# Mutating a minibinder against a DUF503 protein

The target is a DUF503 domain-containing protein from Syntrophomonadaceae.

Target sequence: MEVIIMYILYGSANIYLPYSSSLKDKRKIIQSIIARIRKRFNISIAEVEFNDLRQRGKLGFAAVAASYGEAELFLTSIKEVLDLHLDDIEITDFDYKILS

Starting minibinder: QSEFEAFYEAFANKYSPDEAKDIIMAFFVGLIRAYEEEEDPEIKEELKQEIKAIAAALLKARKSYSATGKFSKEDLKELIKLMKKVFEKLAKNQ

Here is the predicted structure of the unmutated complex.
């Protein structure tokens, strides 16, 4: 029996966009965040709630890691991208788990 | 010609490899959210096993992705097959 050692990082970030005045404004910011994260480490990410609200979004994410340290790197990478957008967003909640 | 081969050919004809990757990634996030929300421990365990199967395939595909910036054709096809199987199982539970 082959045992595959893997860690699944998953979670969500709730965001508030105080200066977004339309769904188009929000979509531009959300797509920038998603695109940047998706390029970095094959992190699965999508807007999962509040799709019809111009000032709210919930980003769900998941990543498969070969080690706990790699899972932590993915988590750090997600937070770094969100931090790049702090002029445009406020992070109102950030939850994650690592499944093994 | 199997049912899956016909499905895969139509899917690959409609979606580029990058589009297919995005669809698979969104599906994986959605599946994990379903797992988190599931309260029935038997169904939750079943979802966990489906998540692990897709995760293992994603981990396997990552080696080719890291080397070329793309999933190999073989890895993409396996991921689509797993996604279809899981999707059909969830649809039947409705």
């Amino acid at each position: 029996m082959e045992v595959i050692i893997m860690y699944i990082l998953y979670g969500s970030a709730n965001i508030y966009l105080p200066y977004s005045s339309s769904l188009k404004d929000k979509r531009k910011i959300i797509q920038s965040i998603i695109a940047r994260i998706r390029k970095r480490f094959n992190i699965s990410i999508a807007e999962v709630e509040f799709n019809d609200l111009r000032q709210r979004g919930k980003l769900g994410f998941a990543a498969v890691a070969a080690s706990y340290g790699e899972a932590e790197l993915f988590l750090t990478s997600i937070k770094e991208v969100l931090d790049l957008h702090l002029d445009d967003i406020e992070i109102t909640d950030f939850d994650y788990k690592i499944l093994s | 010609q199997s049912e899956f081969e016909a499905f895969y050919e139509a899917f690959a004809n409609k979606y580029s490899p990058d589009e297919a990757k995005d669809i698979i990634m969104a599906f994986f996030v959605g599946l994990i959210r379903a797992y988190e929300e599931e309260e029935d421990p038997e169904i939750k365990e079943e979802l966990k096993q489906e998540i692990k199967a897709i995760a293992a395939a994603l981990l396997k595909a990552r080696k080719s992705y890291s080397a070329t910036g793309k999933f190999s054709k073989e890895d993409l096809k396996e991921l689509i097959k797993l996604m279809k199987k899981v999707f059909e199982k969830l649809a039947k539970n409705q």

No experiment stands behind these structures or binding outcomes; all are computed predictions.

## Trial 1: Ile32 to Leu and Ala56 to Pro

Basically, Ile32 to Leu with Ala56 to Pro pushes predicted binding far below that of the template, the best design so far and for now the starting sequence. Ile32, in the binder's second helix, rests against target Tyr10, while Ala56, in its third, only grazes target Ile4 and Met6. The variant has no reliable bound structure. Proline disrupts helical hydrogen bonding and is the likelier culprit, though the pair cannot be separated here.

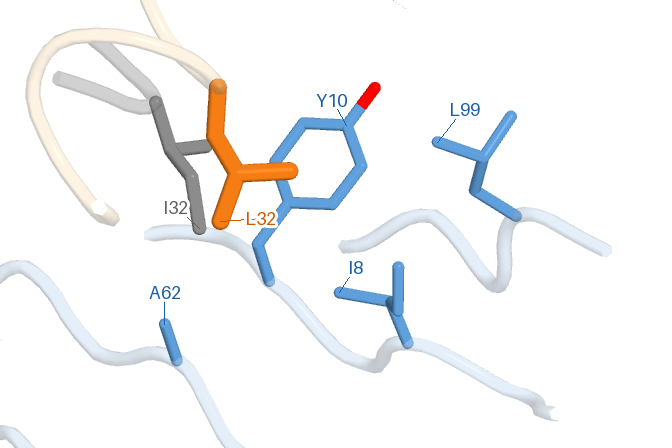
Ile32 to Leu near target Ile8, Tyr10, Ala62 and Leu99, with the old side chain gray, the new one orange and target residues blue. In every panel, a dashed line is a polar contact in that particular model; the description keeps to bonds found in a majority of the models.

## Trial 2: Glu36 to Thr

Variant Glu36 to Thr, set against the template: a loss in predicted affinity. From the second helix, Glu36 lies against target Tyr10, hydrogen-bonds to it and forms a salt bridge with target Lys97. Threonine keeps only the packing, suggesting that the carboxylate's polar interactions matter.

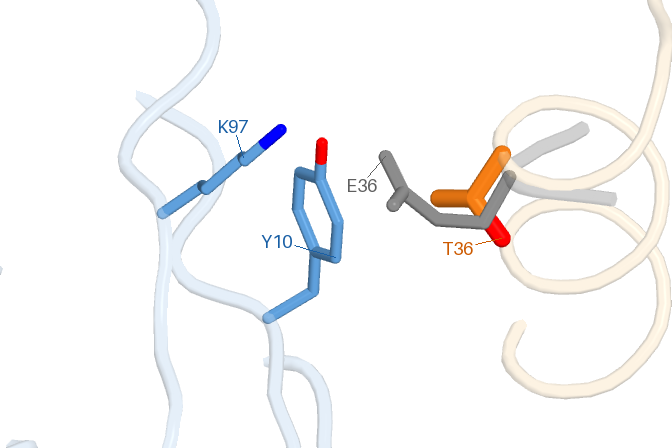
Glu36 to Thr beside target Tyr10 and Lys97.

## Trial 3: Arg33 to Val and Tyr65 to Thr

The variant with Arg33 to Val and Tyr65 to Thr looks like a worse binder than the template in the prediction. Arg33, in the second helix, covers target Val48 and pairs with Glu49, despite the target's positive Lys58 nearby. Tyr65, in the third, leans on target Asn42. No dependable pose emerges, and either shortened side chain could be responsible.

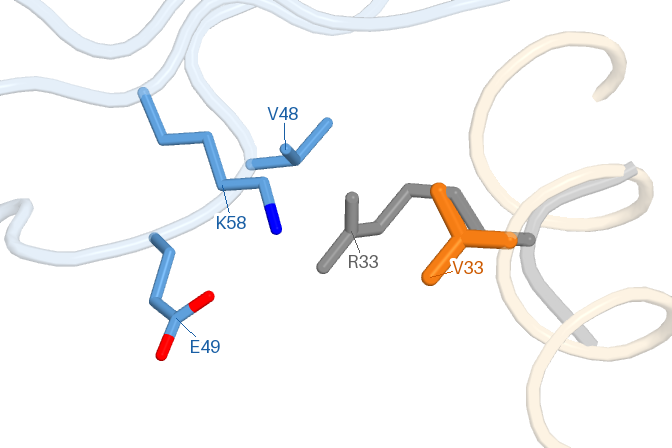
Arg33 to Val near target Val48, Glu49 and Lys58.

## Trial 4: Asp22 to Ile

If the binder takes on Asp22 to Ile, its engagement with the target is predicted to be impaired. Asp22, early in the second helix, sits against target Arg38 and forms a salt bridge with it. The variant cannot be placed with confidence, plausibly because isoleucine offers that positive charge no partner.

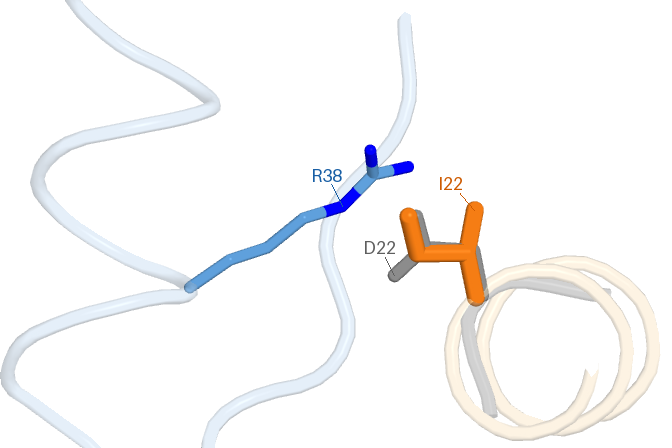
Asp22 to Ile beside target Arg38.

## Trial 5: Lys52 to Val

Basically, Lys52 to Val pushes predicted binding downward. The long lysine in the third helix lies along target Met6, which valine scarcely reaches. Binder Glu36 gains packing with target Lys97, and binder Leu59 with Met6, but binder Val29 loses touch with target Ser44. Lysine's hydrocarbon stem seems useful as a packing surface.

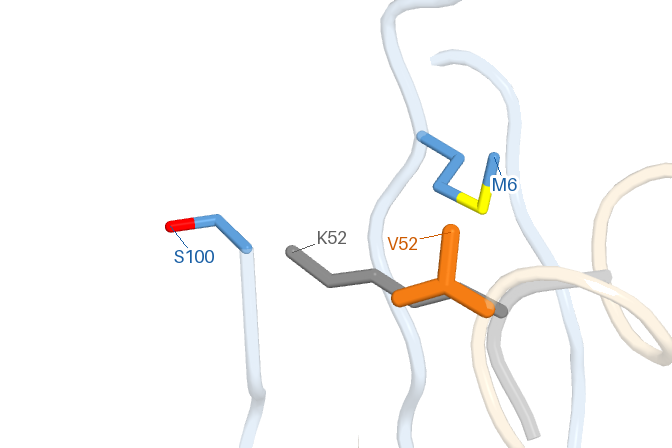
Lys52 to Val near target Met6 and Ser100.

## Trial 6: Glu36 to Asp and Leu59 to Ile

Variant Glu36 to Asp plus Leu59 to Ile: a computed loss in affinity relative to the template. Both are conservative swaps, yet the bound arrangement becomes uncertain. Aspartate may be too short for target Tyr10 and Lys97. Isoleucine branches nearer the backbone and may fit poorly where Leu59, in the third helix, meets target Val64. Neither effect is isolated.

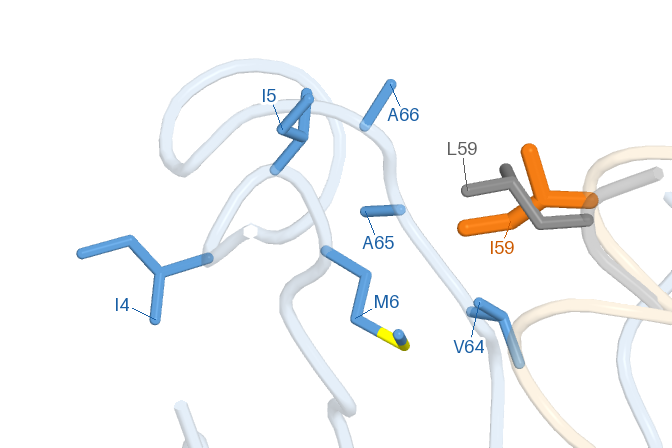
Leu59 to Ile near target Ile4, Ile5, Met6 and Val64.

## Trial 7: Arg33 to Glu and Ala55 to Asn

The variant with Arg33 to Glu and Ala55 to Asn looks like a far worse binder than the template, as modelled. It yields no trustworthy complex. Glutamate would put a negative charge by target Glu49, replacing a salt bridge with repulsion. Ala55, in the third helix, nestles among target Met6, Ile8 and Val64, an awkward spot for a larger, polar asparagine. Either could account for the drop.

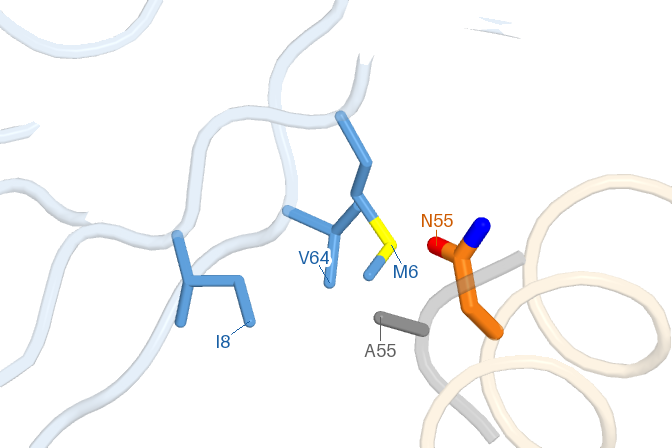
Ala55 to Asn among target Met6, Ile8 and Val64.

## Trial 8: Ile32 to Lys

If the binder takes on Ile32 to Lys, its engagement with the target is expected to be severely impaired. Isoleucine presents a nonpolar surface to target Tyr10, and with lysine no convincing pose is found. Burying a charge against this hydrophobic part of the target's strands probably costs too much.

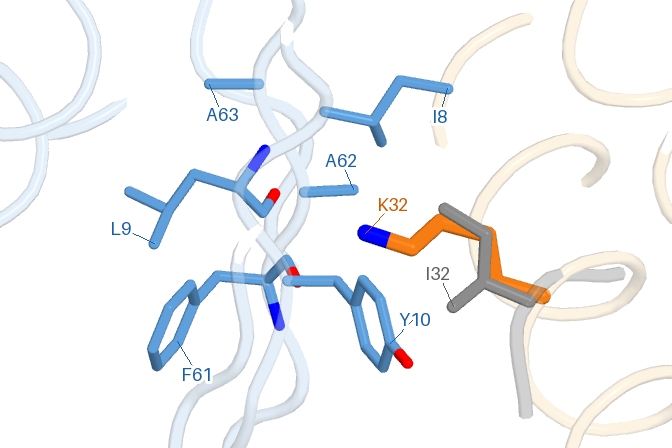
Ile32 to Lys, laid onto the template's pose, near target Ile8, Tyr10 and Ala62.

## Trial 9: Lys21 to Phe

Basically, Lys21 to Phe moves computed binding downward. Lys21, in the second helix, has no consistent target contact, and phenylalanine merely brushes target Asn42. These contacts do not explain the loss.

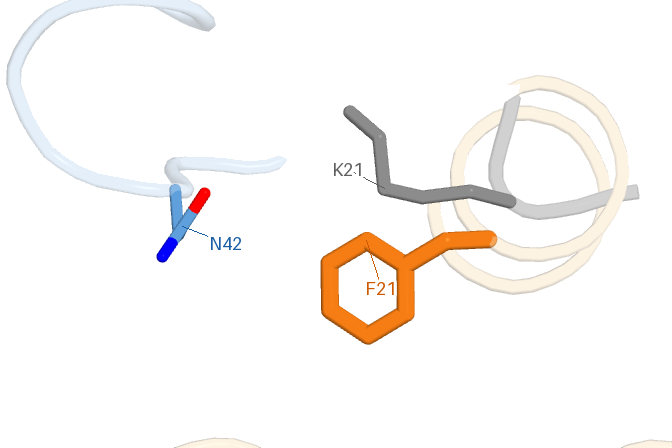
Lys21 to Phe near target Asn42.

## Trial 10: Phe28 to Ser

Variant Phe28 to Ser, compared with the template: a large loss in predicted affinity. The ring of Phe28 extends from the second helix onto target Ala62 and Val64. With serine, the binder has no well-defined placement. A small polar group presumably leaves this hydrophobic patch poorly covered.

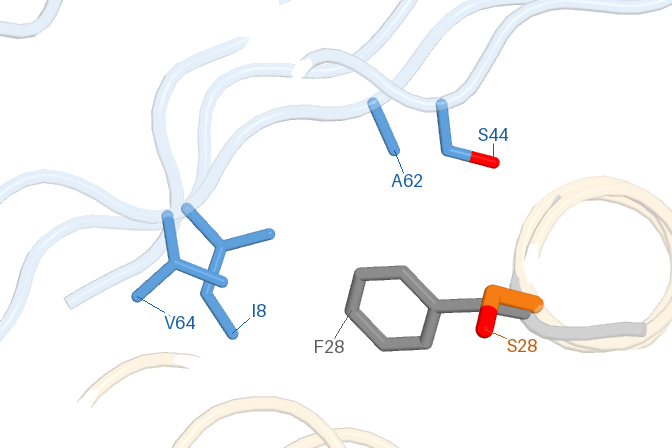
Phe28 to Ser near target Ile8, Ser44, Ala62 and Val64.

## Trial 11: Leu59 to Gln

The Leu59 to Gln variant is predicted to be a much worse binder than the template. Leucine sits against target Val64, whereas the glutamine variant gives no reliable pose. The two are similar in size, so the likely problem is an amide facing a surface that cannot hydrogen-bond to it.

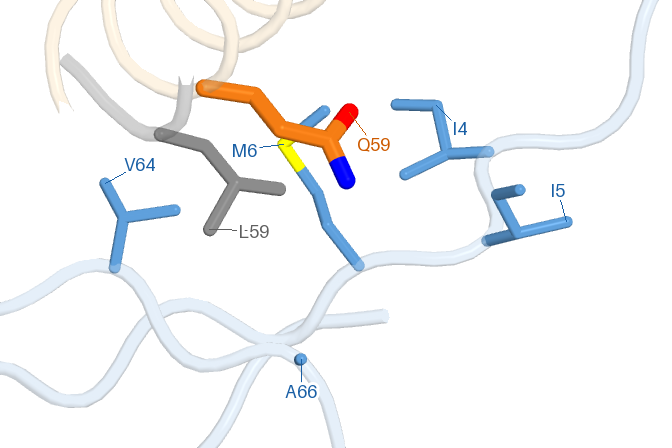
Leu59 to Gln near target Ile4, Met6, Val64 and Ala66.

## Trial 12: Met25 to Gly

If the binder takes on Met25 to Gly, its engagement with the target is predicted to be greatly enhanced. Met25, in the second helix, presses on target Ser44. Glycine hardly touches it, while binder Arg62 gains packing against target Asn42. Glycine usually destabilizes helices, but removing a bulky side chain may let this one seat more comfortably; the contacts alone do not establish why. This variant becomes the template.

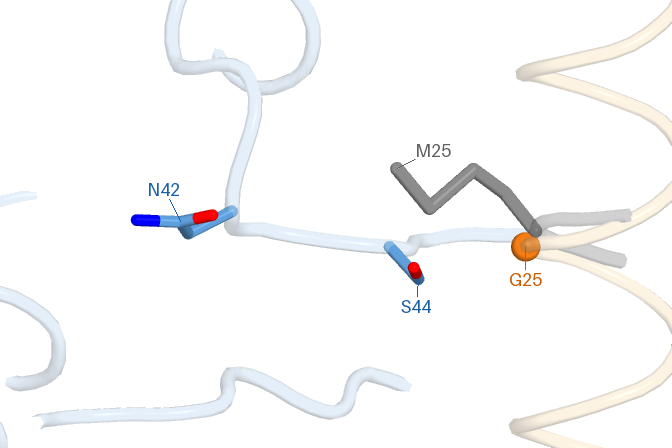
Met25 to Gly near target Asn42 and Ser44.

## Trial 13: Glu36 to Val and Ala55 to Val

Basically, Glu36 to Val with Ala55 to Val pushes predicted binding sharply downward from the Gly25 template. No credible complex results. Val36 can supply neither the hydrogen bond to target Tyr10 nor the salt bridge to Lys97, and Val55 may crowd target Met6, Ile8 and Val64. Their shares of the loss are unknown.

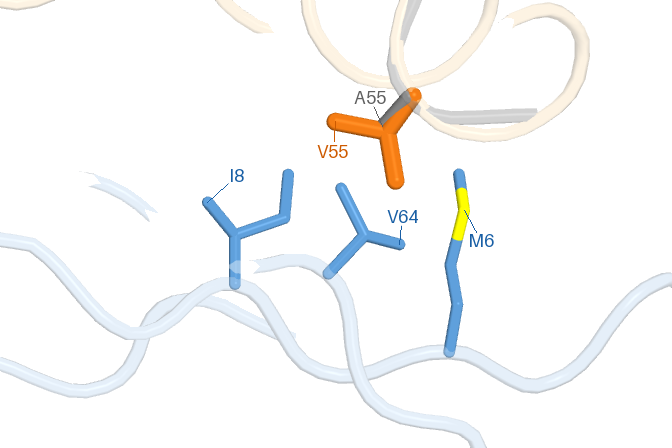
Ala55 to Val, laid onto the template's pose, among target Met6, Ile8 and Val64.

## Trial 14: Ile32 to Phe and Glu36 to Trp

Variant Ile32 to Phe plus Glu36 to Trp: a steep loss in computed affinity against the template. These positions lie a helical turn apart, and both contact target Tyr10 in the template. The variant's pose is unresolved. Two large rings may overfill the space, and tryptophan also removes the charge that pairs with target Lys97.

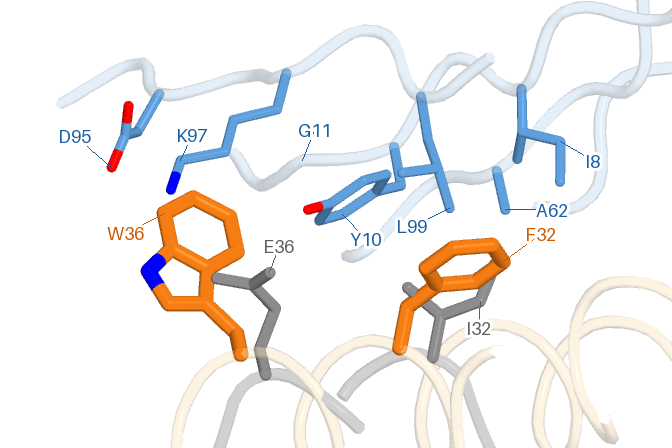
Ile32 to Phe and Glu36 to Trp near target Ile8, Tyr10, Lys97 and Leu99.

## Trial 15: Ala61 to Phe

The Ala61 to Phe variant looks like a weaker binder than the template in the prediction. Ala61, in the third helix, lightly touches target Phe41, but the new ring makes no lasting target contact. The added bulk brings no packing, and the cause of the loss is unclear.

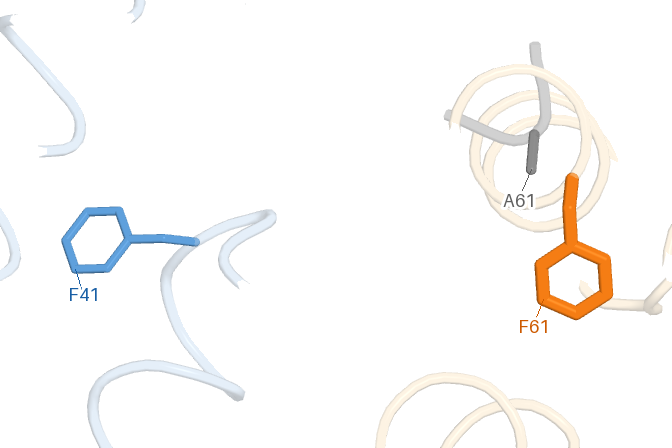
Ala61 to Phe near target Phe41.

## Trial 16: Ala26 to Glu and Ile32 to Leu

If the binder takes on Ala26 to Glu and Ile32 to Leu, its engagement with the target is expected to be enhanced. Ala26, in the second helix, just skims target Ala46; glutamate packs against it and forms a salt bridge with target Arg38. Leu32 keeps the contact with target Tyr10 and also reaches Ile8. Elsewhere, binder Phe28, Tyr35 and Glu36 gain packing with target Ile8, Leu99 and Lys97, respectively.

Both mutations plausibly help, though neither is tested alone. Leucine's acceptance here also points toward proline as the problem in trial 1. The pair joins Gly25 in the template.

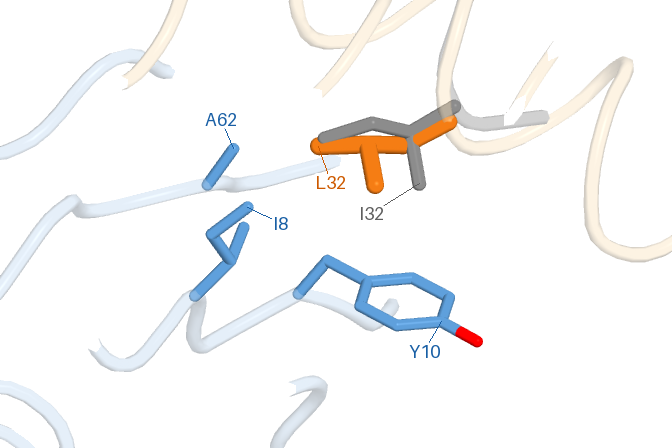
Ile32 to Leu near target Ile8, Tyr10 and Ala62.

## Trial 17: Gln1 to Glu

Basically, Gln1 to Glu leaves predicted binding about where it is. Neither residue at the binder's N-terminal loop makes steady contact with the target, which probably explains the indifference. The template keeps Gln1.

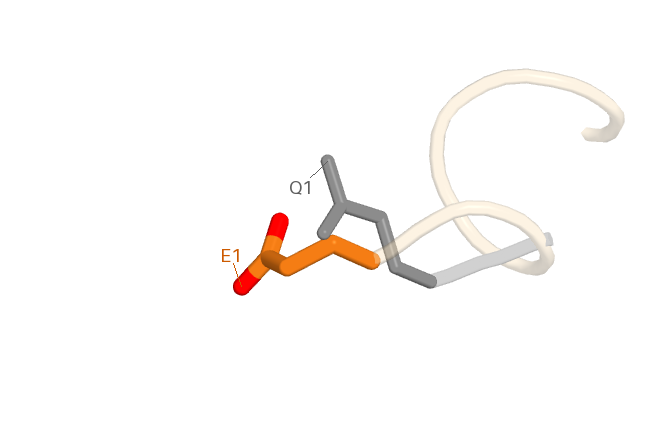
Gln1 to Glu, with no target residue close enough to draw.

## The resulting design

The best design overall carries Met25 to Gly, Ala26 to Glu and Ile32 to Leu. Its interface is modelled with confidence, and it is predicted to bind far better than the starting design.

Final sequence: QSEFEAFYEAFANKYSPDEAKDIIGEFFVGLLRAYEEEEDPEIKEELKQEIKAIAAALLKARKSYSATGKFSKEDLKELIKLMKKVFEKLAKNQ

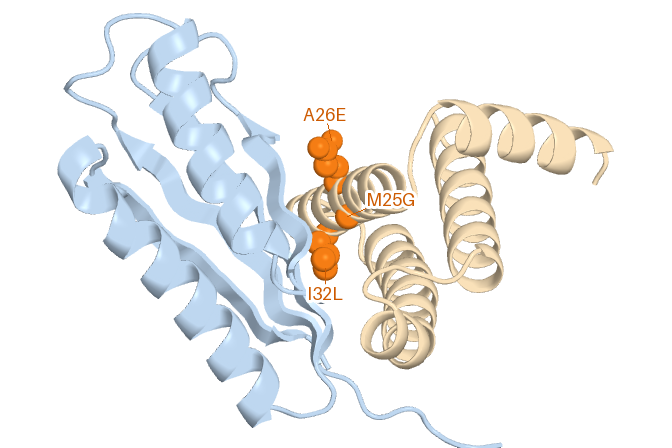
The whole final complex, with the target pale blue, the binder pale orange and the side chains that differ from the start as orange spheres.

## What this target wants

The predictions favor nonpolar side chains laid across the target's strands. Binder Phe28 covers target Ile8, Ala62 and Val64, and Leu32 meets Ile8 and Tyr10. From the third helix, Leu58 and Leu59 rest on target Val64, while little Ala55 fits among Met6, Ile8 and Val64. Binder Val29 lies on target Ser44, Gly60 and Phe61, although it is never mutated.

Around this core, the predictions favor matched charges: binder Asp22 and Glu26 facing target Arg38, and binder Glu36 reaching target Tyr10 and Lys97. Binder Arg33 and Arg62 pair with target Glu49 and Glu70, though neither is tested alone. Long Lys52 is preferred to valine beside target Met6, and glycine is strongly preferred to methionine opposite target Ser44.

They disfavor polar or charged replacements at binder positions 28, 32 and 59, removal of the acids at 22 and 36, and phenylalanine at the peripheral positions 21 and 61. Proline at 56, larger residues at 55 and paired aromatics at 32 and 36 also look best avoided, though that evidence comes only from double mutants.